Engineer: One residue stands out at this site: a tryptophan, the only one there, on a surface rich in acidic side chains. The target is a DUF4375 domain-containing protein from Gammaproteobacteria, and the binder is a small helical protein of 90 residues. The sequences are these.
Target: MSIDIDSILDKGLSQEENLTDVEWPVFVLAYFESIADMEGWDHFFTYSMNWYSAMYDLLRRASDFNSLRILQDYKNHFSQLGVEFTAQAIDNYLTEASDDYFTNCPDWRDKFNDYSEQRWELVSEYYKSIGVELKT
Starting binder: MSQEVIESVKALADAVDKYADEIGMEKRTAKYLKDLFYKYPNKFVAMLVLGWLNSHLKRRAVRVKDPENKKIVLELLRRTQELMKEVEKQ

The two are predicted to dock like this:
Amino acid sequence: MSIDIDSILDKGLSQEENLTDVEWPVFVLAYFESIADMEGWDHFFTYSMNWYSAMYDLLRRASDFNSLRILQDYKNHFSQLGVEFTAQAIDNYLTEASDDYFTNCPDWRDKFNDYSEQRWELVSEYYKSIGVELKT
Amino acid sequence: MSQEVIESVKALADAVDKYADEIGMEKRTAKYLKDLFYKYPNKFVAMLVLGWLNSHLKRRAVRVKDPENKKIVLELLRRTQELMKEVEKQ
Repeated sequence: MSIDIDSILDKGLSQEENLTDVEWPVFVLAYFESIADMEGWDHFFTYSMNWYSAMYDLLRRASDFNSLRILQDYKNHFSQLGVEFTAQAIDNYLTEASDDYFTNCPDWRDKFNDYSEQRWELVSEYYKSIGVELKT
Repeated sequence: MSQEVIESVKALADAVDKYADEIGMEKRTAKYLKDLFYKYPNKFVAMLVLGWLNSHLKRRAVRVKDPENKKIVLELLRRTQELMKEVEKQ
């Protein structure tokens, strides 16, 4: 079995029900790196939070500890502000947040993107270990 | 999704692209959202795009100071929320 990384976004955006259980985490990760990157993580965690567990579980199985640490730091950031890690709580907080909040907020996207090449290597190794080839 | 709803979301995306500066959205982002739905005019992508717009316009409405820009933000926000309801029914 193989997954075509170069076309997974098009496959999912065209007809998401055609994504298999094995393909879904790859689609979410690709979506997160490209589409969620365009507007920032705040959109993803406001309107696509229910996808988070699929991506997180993939990264955990792939032993991508650098990516997991950054995601956990993002979650802990809200915990330290007293904000539940839910789409609604995050949206409510960000709607009323001050300019100072956004000025002082870490650039989570840049930190996460620094590991993109390593991330896909680890994910590819994980899928290979379960008989799935990630290809271009 | 009905063709009428598809055309309504396209019209909203066109307006967002046209008024990107007034609603405080980067032109590349506004164009990307428009191009995304034109390429994938289905319920799944419609909800993604409308969710994006709802989040941005809600936050912009709280912060915009220019009265003319605020009118544009609030109008586009109202259209976004109406279309979210219509797309959900599809």

Analyst: That tryptophan is the target's Trp51. The binder's Phe44 and Leu48, on helix 3, rest against it. Further along helix 3, Lys58, Arg59 and Arg63 pair with the target's Asp91 and Asp99, while Tyr40, in the loop before that helix, hydrogen-bonds to the target's Asp10. Structures and binding effects alike are a prediction model's reasonable guesses; nothing here is measured.

Engineer: The first variant puts phenylalanine in place of Tyr32, arginine in place of Lys58 and arginine in place of Val62. On helix 2, Tyr32 lies against the target's Ile35 and Met38. On helix 3, Lys58 forms a salt bridge with the target's Asp91, and Val62 only grazes Thr95. How does it fare?

Analyst: Predicted affinity rises, so all three substitutions carry forward as the new incumbent. Phe32 and Arg58 keep the old contacts, while Arg62 reaches the target's Thr95 and forms a salt bridge with Glu96. That added charge pairing probably helps, though the three changes aren't separated.

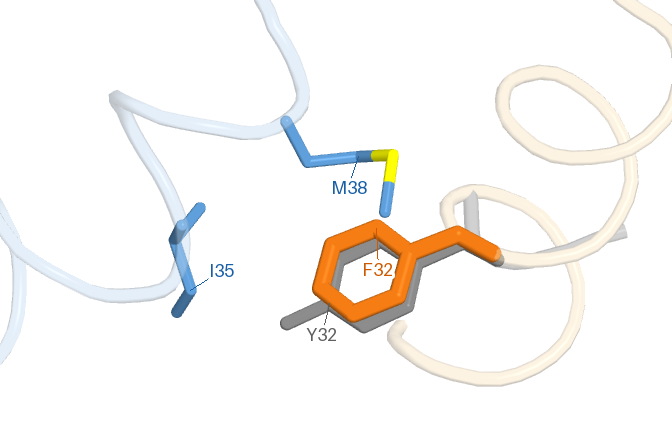
Phenylalanine (orange) in place of Tyr32 (gray), with the target's Ile35 and Met38 in blue. Throughout, dashed lines are the polar contacts of just the one model drawn; a bond that most other predictions lack is treated as absent in the text.

Engineer: Next, alanine in place of Leu36 and glutamate in place of Arg59. Leu36, on helix 2, makes slight contact with the target's Leu13 and Ile35. Arg59, on helix 3, hydrogen-bonds to Thr46, pairs with Asp91 and lies along Leu94 and Thr95.

Analyst: This variant is predicted to bind far more weakly, and the incumbent stays. Ala36 holds no steady contact, and Glu59 now rests on the target's Phe102. A likely reason is that Glu59 brings negative charge to an acidic surface, but the loss of Leu36 may contribute.

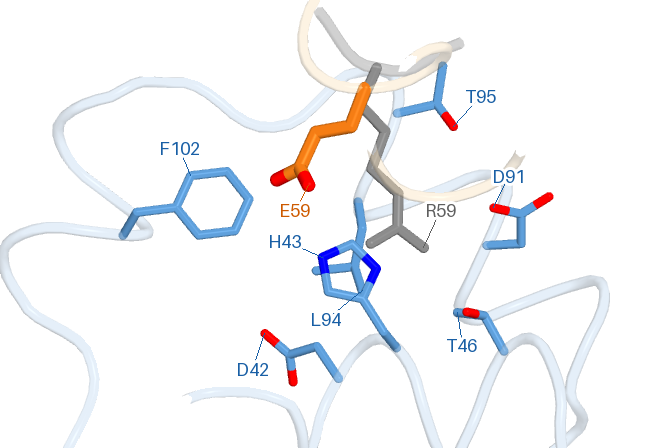
Glutamate in place of Arg59, near the target's His43, Thr46, Asp91, Leu94 and Phe102.

Engineer: Then isoleucine in place of Phe32, valine in place of Leu48 and aspartate in place of Trp52. Phe32 covers the target's Ile35 and Met38, Leu48 touches Tyr31 and Trp51, and Trp52, also on helix 3, sits against Glu39 and His43.

Analyst: Predicted affinity falls sharply; none of the three is kept. Ile32 retains only Met38, and Val48 loses Trp51. Asp52 hydrogen-bonds to the target's His43 but sits close to Glu39, where like charges should repel. That is a plausible cost, not an isolated one.

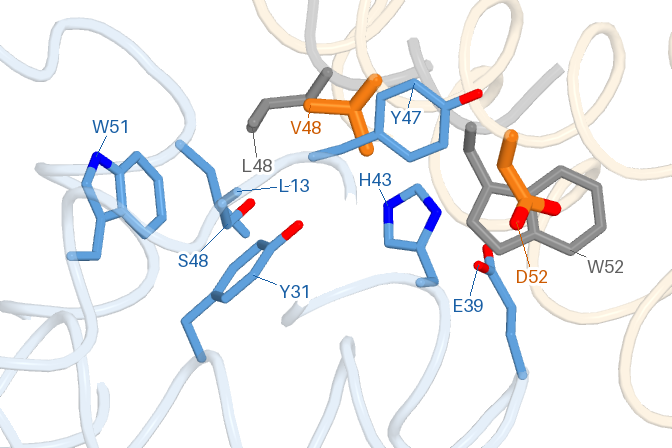
Aspartate in place of Trp52 and valine in place of Leu48, with the target's Tyr31, Glu39, His43 and Trp51.

Engineer: A single substitution now: leucine in place of Met47 on helix 3. The backbone of Met47 hydrogen-bonds to the target's Tyr47; its side chain has no noted contact.

Analyst: It is predicted to bind more weakly, so Met47 stays. Leu47 shows no steady contact, and the backbone bond is gone. Why such a similar nonpolar side chain would disturb it isn't clear from the contacts.

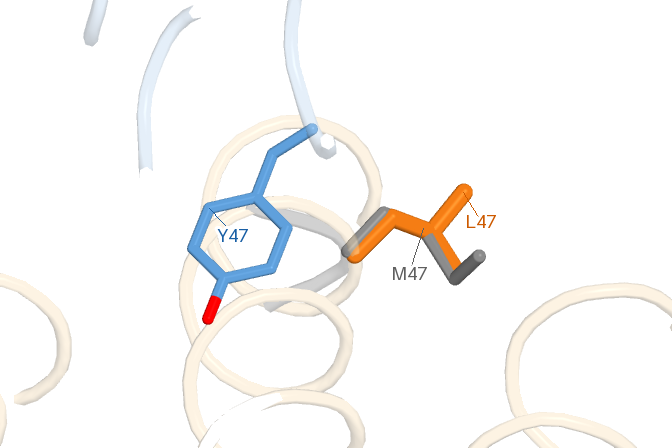
Leucine in place of Met47, beside the target's Tyr47.

Engineer: What about leucine in place of Phe44? This residue, near the start of helix 3, fills a spot among the target's Leu13, Glu16, Phe27 and Trp51.

Analyst: Predicted affinity is about level, and the incumbent is retained. Leu44 still meets Glu16 and Trp51 but gives up Leu13 and Phe27, while the binder's Asn54 gains contact with the target's Tyr47. Leucine is also nonpolar, which may be why the change is tolerated.

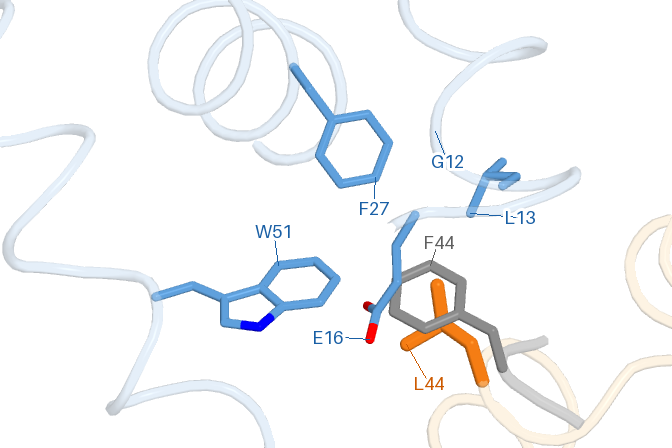
Leucine in place of Phe44, among the target's Leu13, Glu16, Phe27 and Trp51.

Engineer: The next variant has glutamate in place of Tyr40, isoleucine in place of Arg58 and leucine in place of Arg62. Tyr40 hydrogen-bonds to the target's Asp10 and touches Leu13 and Ser14. Arg58 pairs with Asp91, and Arg62 with Glu96.

Analyst: Predicted affinity drops by a wide margin, and the incumbent stands. The model finds no placement it trusts, so there are no new contacts to interpret. The variant removes two positive charges and puts a negative one near Asp10, a poor match for acidic surroundings, though the blame can't be divided.

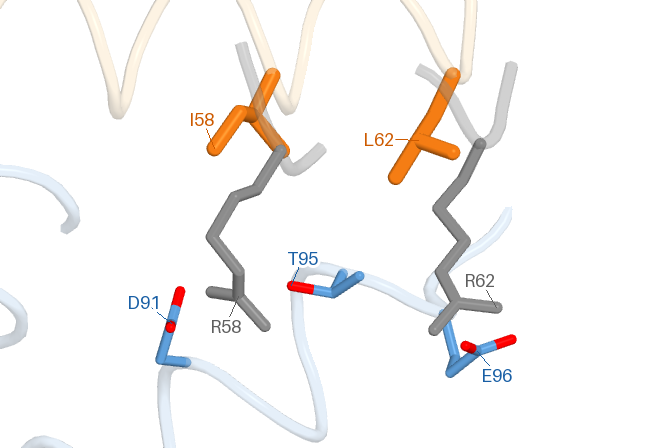
Leucine in place of Arg62 and isoleucine in place of Arg58, with the target's Asp91, Thr95 and Glu96.

Engineer: Consider asparagine in place of Gly51, on helix 3. Glycine has no side chain to offer, and makes only passing contact with the target's Tyr47.

Analyst: This one is predicted to bind more tightly, and Asn51 joins the incumbent. It now rests against Tyr47. Elsewhere, the binder's Thr29 and Leu36 settle on the target's Met38 and Ile35, and Ser55 hydrogen-bonds to His43. The larger side chain probably helps by covering more of Tyr47.

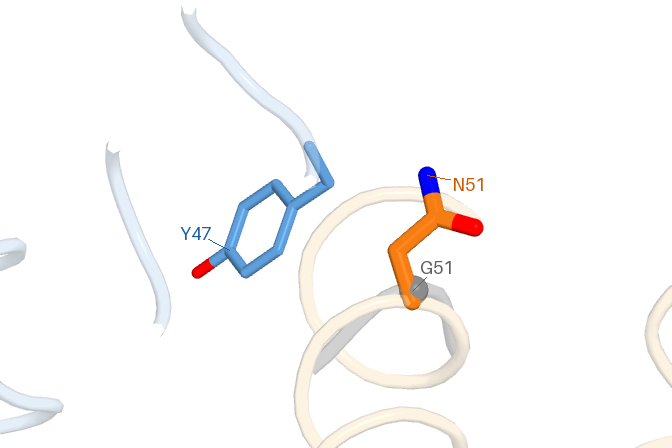
Asparagine in place of Gly51, beside the target's Tyr47.

Engineer: Now lysine in place of Phe44, with phenylalanine in place of Trp52. Phe44 still touches the target's Leu13, Glu16, Phe27 and Trp51. Trp52 contacts Glu39 and His43 and hydrogen-bonds to the backbone of Glu39.

Analyst: Predicted affinity falls, and neither substitution is adopted. Lys44 bonds to the backbone of the target's Gly12 and sits by Gln15, away from Phe27 and Trp51. Phe52 keeps its packing but not its hydrogen bond. A charged side chain is probably a poor replacement for a nonpolar one beside those aromatics, yet Phe52 may share the cost.

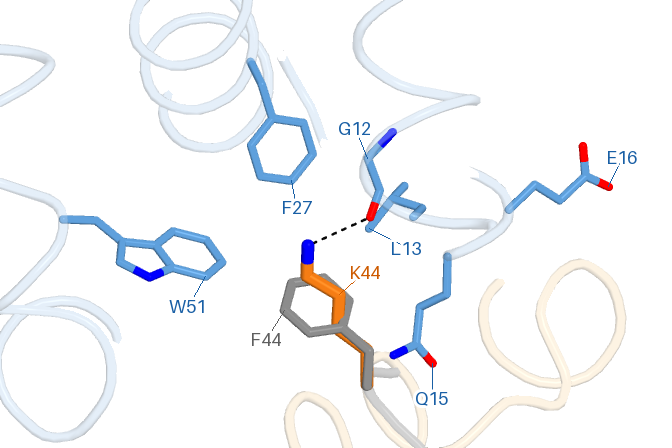
Lysine in place of Phe44, with the target's Gly12, Gln15, Phe27 and Trp51.

Engineer: Next come histidine in place of Tyr40, leucine in place of Arg58 and methionine in place of Arg63. Tyr40 holds the target's Asp10, and Arg58 holds Asp91. Arg63, toward the far end of the interface on helix 3, bonds to the backbone of Leu94 and Ala97 and touches Phe102.

Analyst: The variant is predicted to bind much more weakly, so the incumbent remains. The whole pose shifts. His40 stays near Asp10, Leu13 and Ser14 without the hydrogen bond, Leu58 finds no steady partner, and Met63 lies on the target's Asp99. Losing two arginines from an acidic region is a likely factor, but the three changes are tangled together.

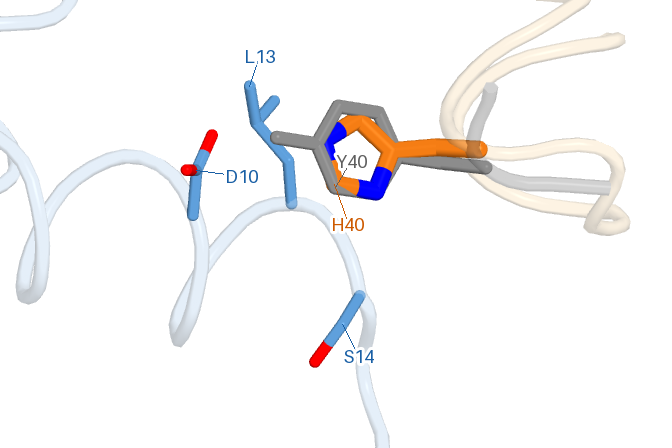
Histidine in place of Tyr40, near the target's Asp10, Leu13 and Ser14.

Engineer: How about valine in place of Thr29 and isoleucine in place of Leu48? Thr29, on helix 2, sits on the target's Met38; Leu48 spans Tyr31 and Trp51.

Analyst: Predicted affinity climbs, and both substitutions enter the incumbent. Val29 remains on Met38, and Ile48 keeps Tyr31 but lets go of Trp51. The binder's Arg63 gains a bond to the backbone of the target's Thr95. Nonpolar valine may suit Met38 better than threonine does, but the contacts don't settle which change matters.

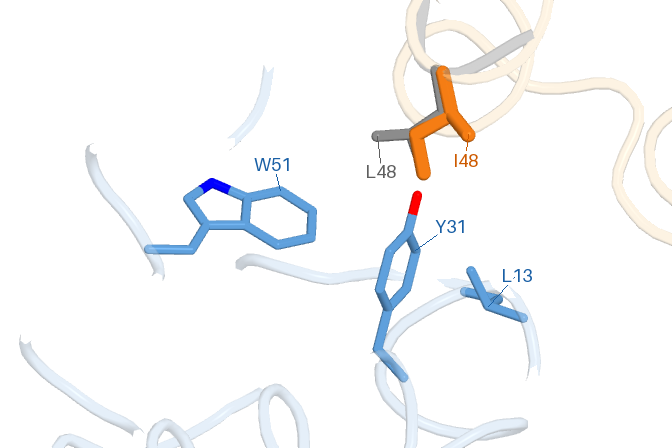
Isoleucine in place of Leu48, with the target's Tyr31 and Trp51.

Engineer: Then threonine in place of Ser55. On helix 3, Ser55 hydrogen-bonds to the target's His43 and also touches Tyr47.

Analyst: Binding is predicted to be essentially unchanged, and Ser55 stays. Thr55 sits against His43 and Thr46 without the hydrogen bond, and the binder's Asn54 and Arg59 lose bonds to Tyr47 and His43. The contacts don't explain why these losses carry no predicted penalty.

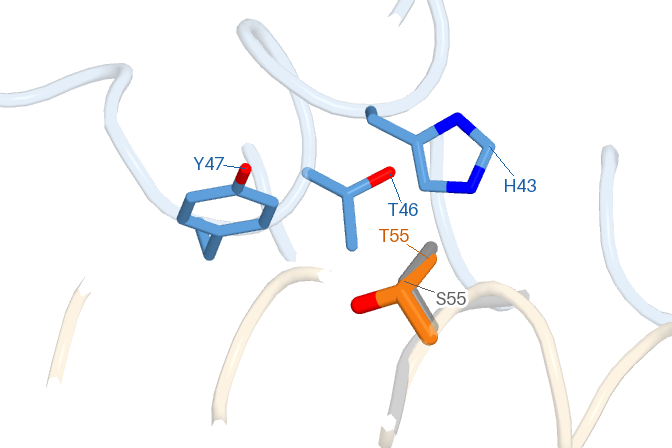
Threonine in place of Ser55, with the target's His43, Thr46 and Tyr47.

Engineer: And glycine in place of Lys39, at the end of helix 2? The lysine only brushes the target's Asp10.

Analyst: The prediction barely moves, so the incumbent is kept. Gly39 touches nothing steadily, and Arg59 loses its bond to the target's His43. Lys39 probably has little to lose because it contributes so little contact.

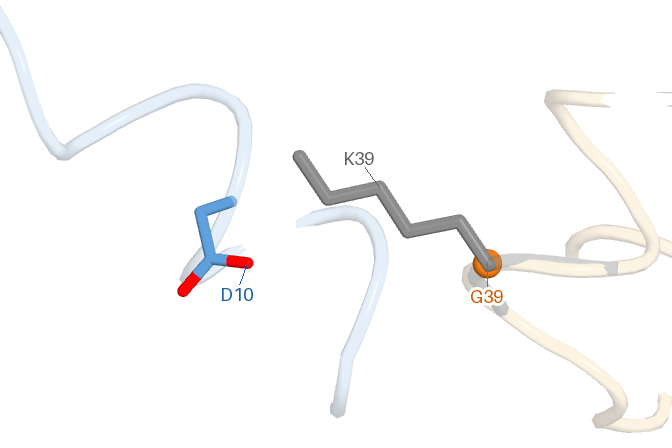
Glycine in place of Lys39, near the target's Asp10.

Engineer: The following variant combines tryptophan in place of Arg28, alanine in place of Tyr40 and phenylalanine in place of Val45. Arg28 skims the target's Met38, Tyr40 contacts Asp10, Leu13 and Ser14, and Val45 rests on Leu13.

Analyst: Predicted affinity falls steeply, and nothing is carried forward. The model offers no dependable pose. Alanine can't replace Tyr40's hydrogen bond to Asp10, which is one plausible cause, but the two larger aromatics could be equally disruptive.

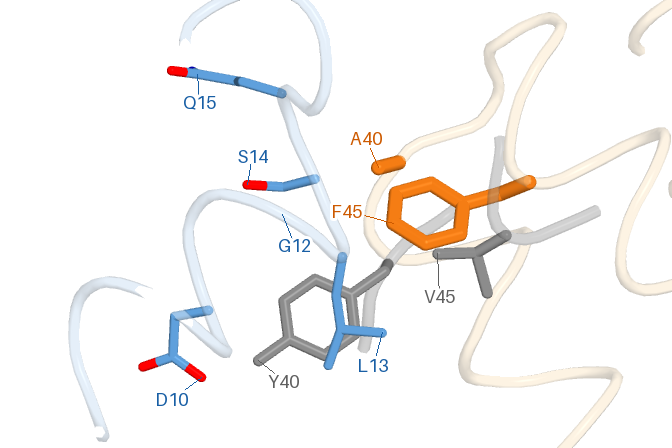
Alanine in place of Tyr40 and phenylalanine in place of Val45, with the target's Asp10, Leu13 and Ser14.

Engineer: Now tyrosine in place of Phe44 and proline in place of Arg58. Phe44 has its usual neighbors on the target, Leu13, Glu16, Phe27 and Trp51. Arg58 pairs with Asp91 and bonds to Thr95.

Analyst: It is predicted to bind more weakly, and the incumbent holds. Tyr44 keeps Leu13 and Trp51 but trades Glu16 and Phe27 for Gln15. Pro58 has no steady contact, and Arg59 and Arg63 lose several hydrogen bonds. Proline carries no charge to pair with Asp91, a likely part of the cost, though Tyr44 isn't cleared.

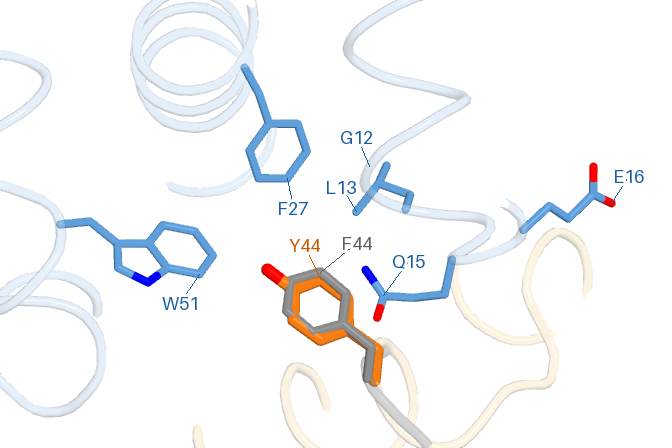
Tyrosine in place of Phe44, with the target's Leu13, Gln15, Glu16, Phe27 and Trp51.

Engineer: Try glutamine in place of Arg59. The arginine bonds to the target's His43 and Thr46, pairs with Asp91, and lies on Leu94 and Thr95.

Analyst: The predicted strength is nearly the same, and Arg59 is retained. Gln59 bonds to the backbone of the target's Asp42 and touches His43 and Leu94. Being polar but uncharged, it may fit without the repulsion glutamate would bring.

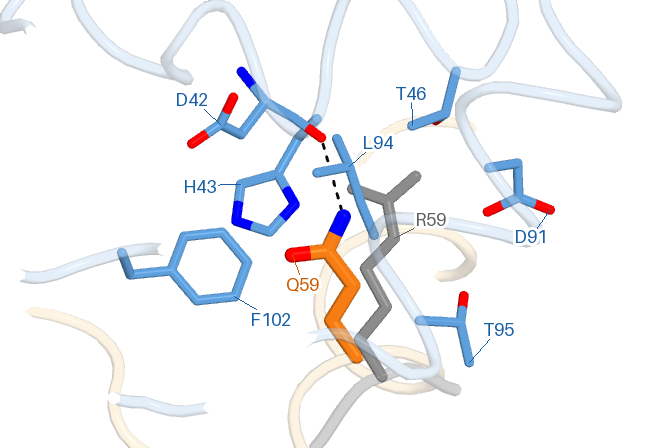
Glutamine in place of Arg59, with the target's Asp42, His43, Asp91 and Leu94.

Engineer: Next, glutamate in place of Arg28 and tyrosine in place of Phe32, both on helix 2. Arg28 grazes the target's Met38; Phe32 covers Ile35 and Met38.

Analyst: There is no real change in predicted affinity, and the incumbent stays. Glu28 rests on Met38, and Tyr32 keeps both of Phe32's contacts. Either aromatic ring probably serves at position 32.

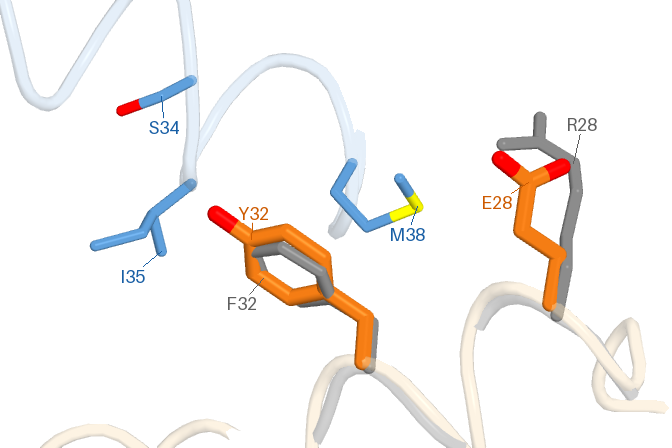
Tyrosine in place of Phe32 and glutamate in place of Arg28, with the target's Ile35 and Met38.

Engineer: And leucine in place of Tyr40 together with leucine in place of Arg59? Tyr40 bonds to the target's Asp10, and Arg59 pairs with Asp91.

Analyst: This variant is predicted to bind far more weakly, and the incumbent is unchanged. Leu40 keeps Leu13 and Ser14 but loses Asp10; Leu59 keeps only Thr95. Leucine offers neither a hydrogen bond nor a charge to these acids, a likely reason, with the shares unknown.

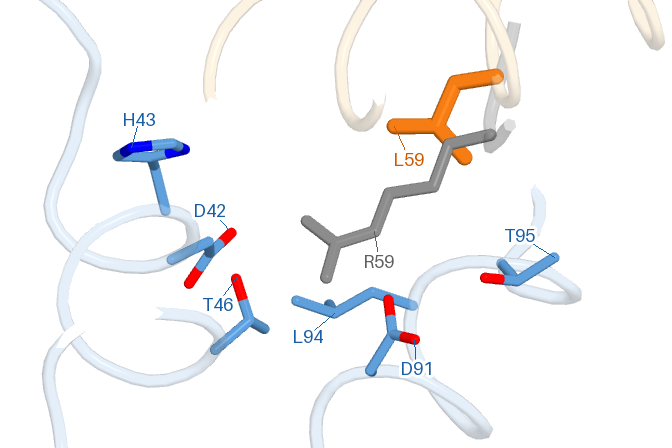
Leucine in place of Arg59, with the target's His43, Thr46, Asp91, Leu94 and Thr95.

Engineer: Where does that leave the design?

Analyst: The best design carries Val29, Phe32, Ile48, Asn51, Arg58 and Arg62, and its predicted affinity is far above the starting binder's.
Final binder: MSQEVIESVKALADAVDKYADEIGMEKRVAKFLKDLFYKYPNKFVAMIVLNWLNSHLRRRARRVKDPENKKIVLELLRRTQELMKEVEKQ

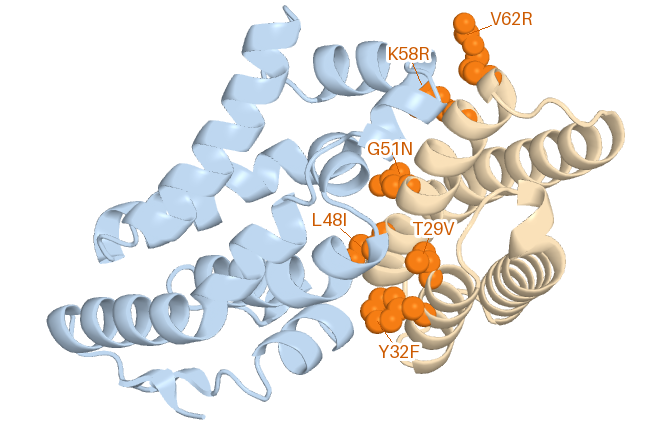
The whole final complex, target pale blue and binder pale orange, with the side chains that differ from the start as orange spheres.

Engineer: So what does this target want from a binder?

Analyst: The predictions favor nonpolar side chains on helix 2 facing the target's Ile35 and Met38: an aromatic at position 32, with valine acceptable at 29. At position 44, phenylalanine or leucine suits the surface around Trp51; lysine and tyrosine appear only in weaker variants, each alongside another change. Tryptophan is the safest choice at 52, where aspartate would sit near Glu39. Asparagine at 51 is the clearest single gain, through Tyr47.

The acidic stretch around Asp91, Glu96 and Asp99 favors arginines at 58, 62 and 63, although their separate contributions remain unproven. Position 59 tolerates glutamine, while glutamate there is best avoided. Tyr40 deserves keeping for Asp10: every variant that replaces it is predicted to be much weaker, though always with other substitutions present. Positions 39 and 55 look more forgiving. Above all, the predictions advise against adding negative charge beside the target's acids or giving up several of these anchors at once.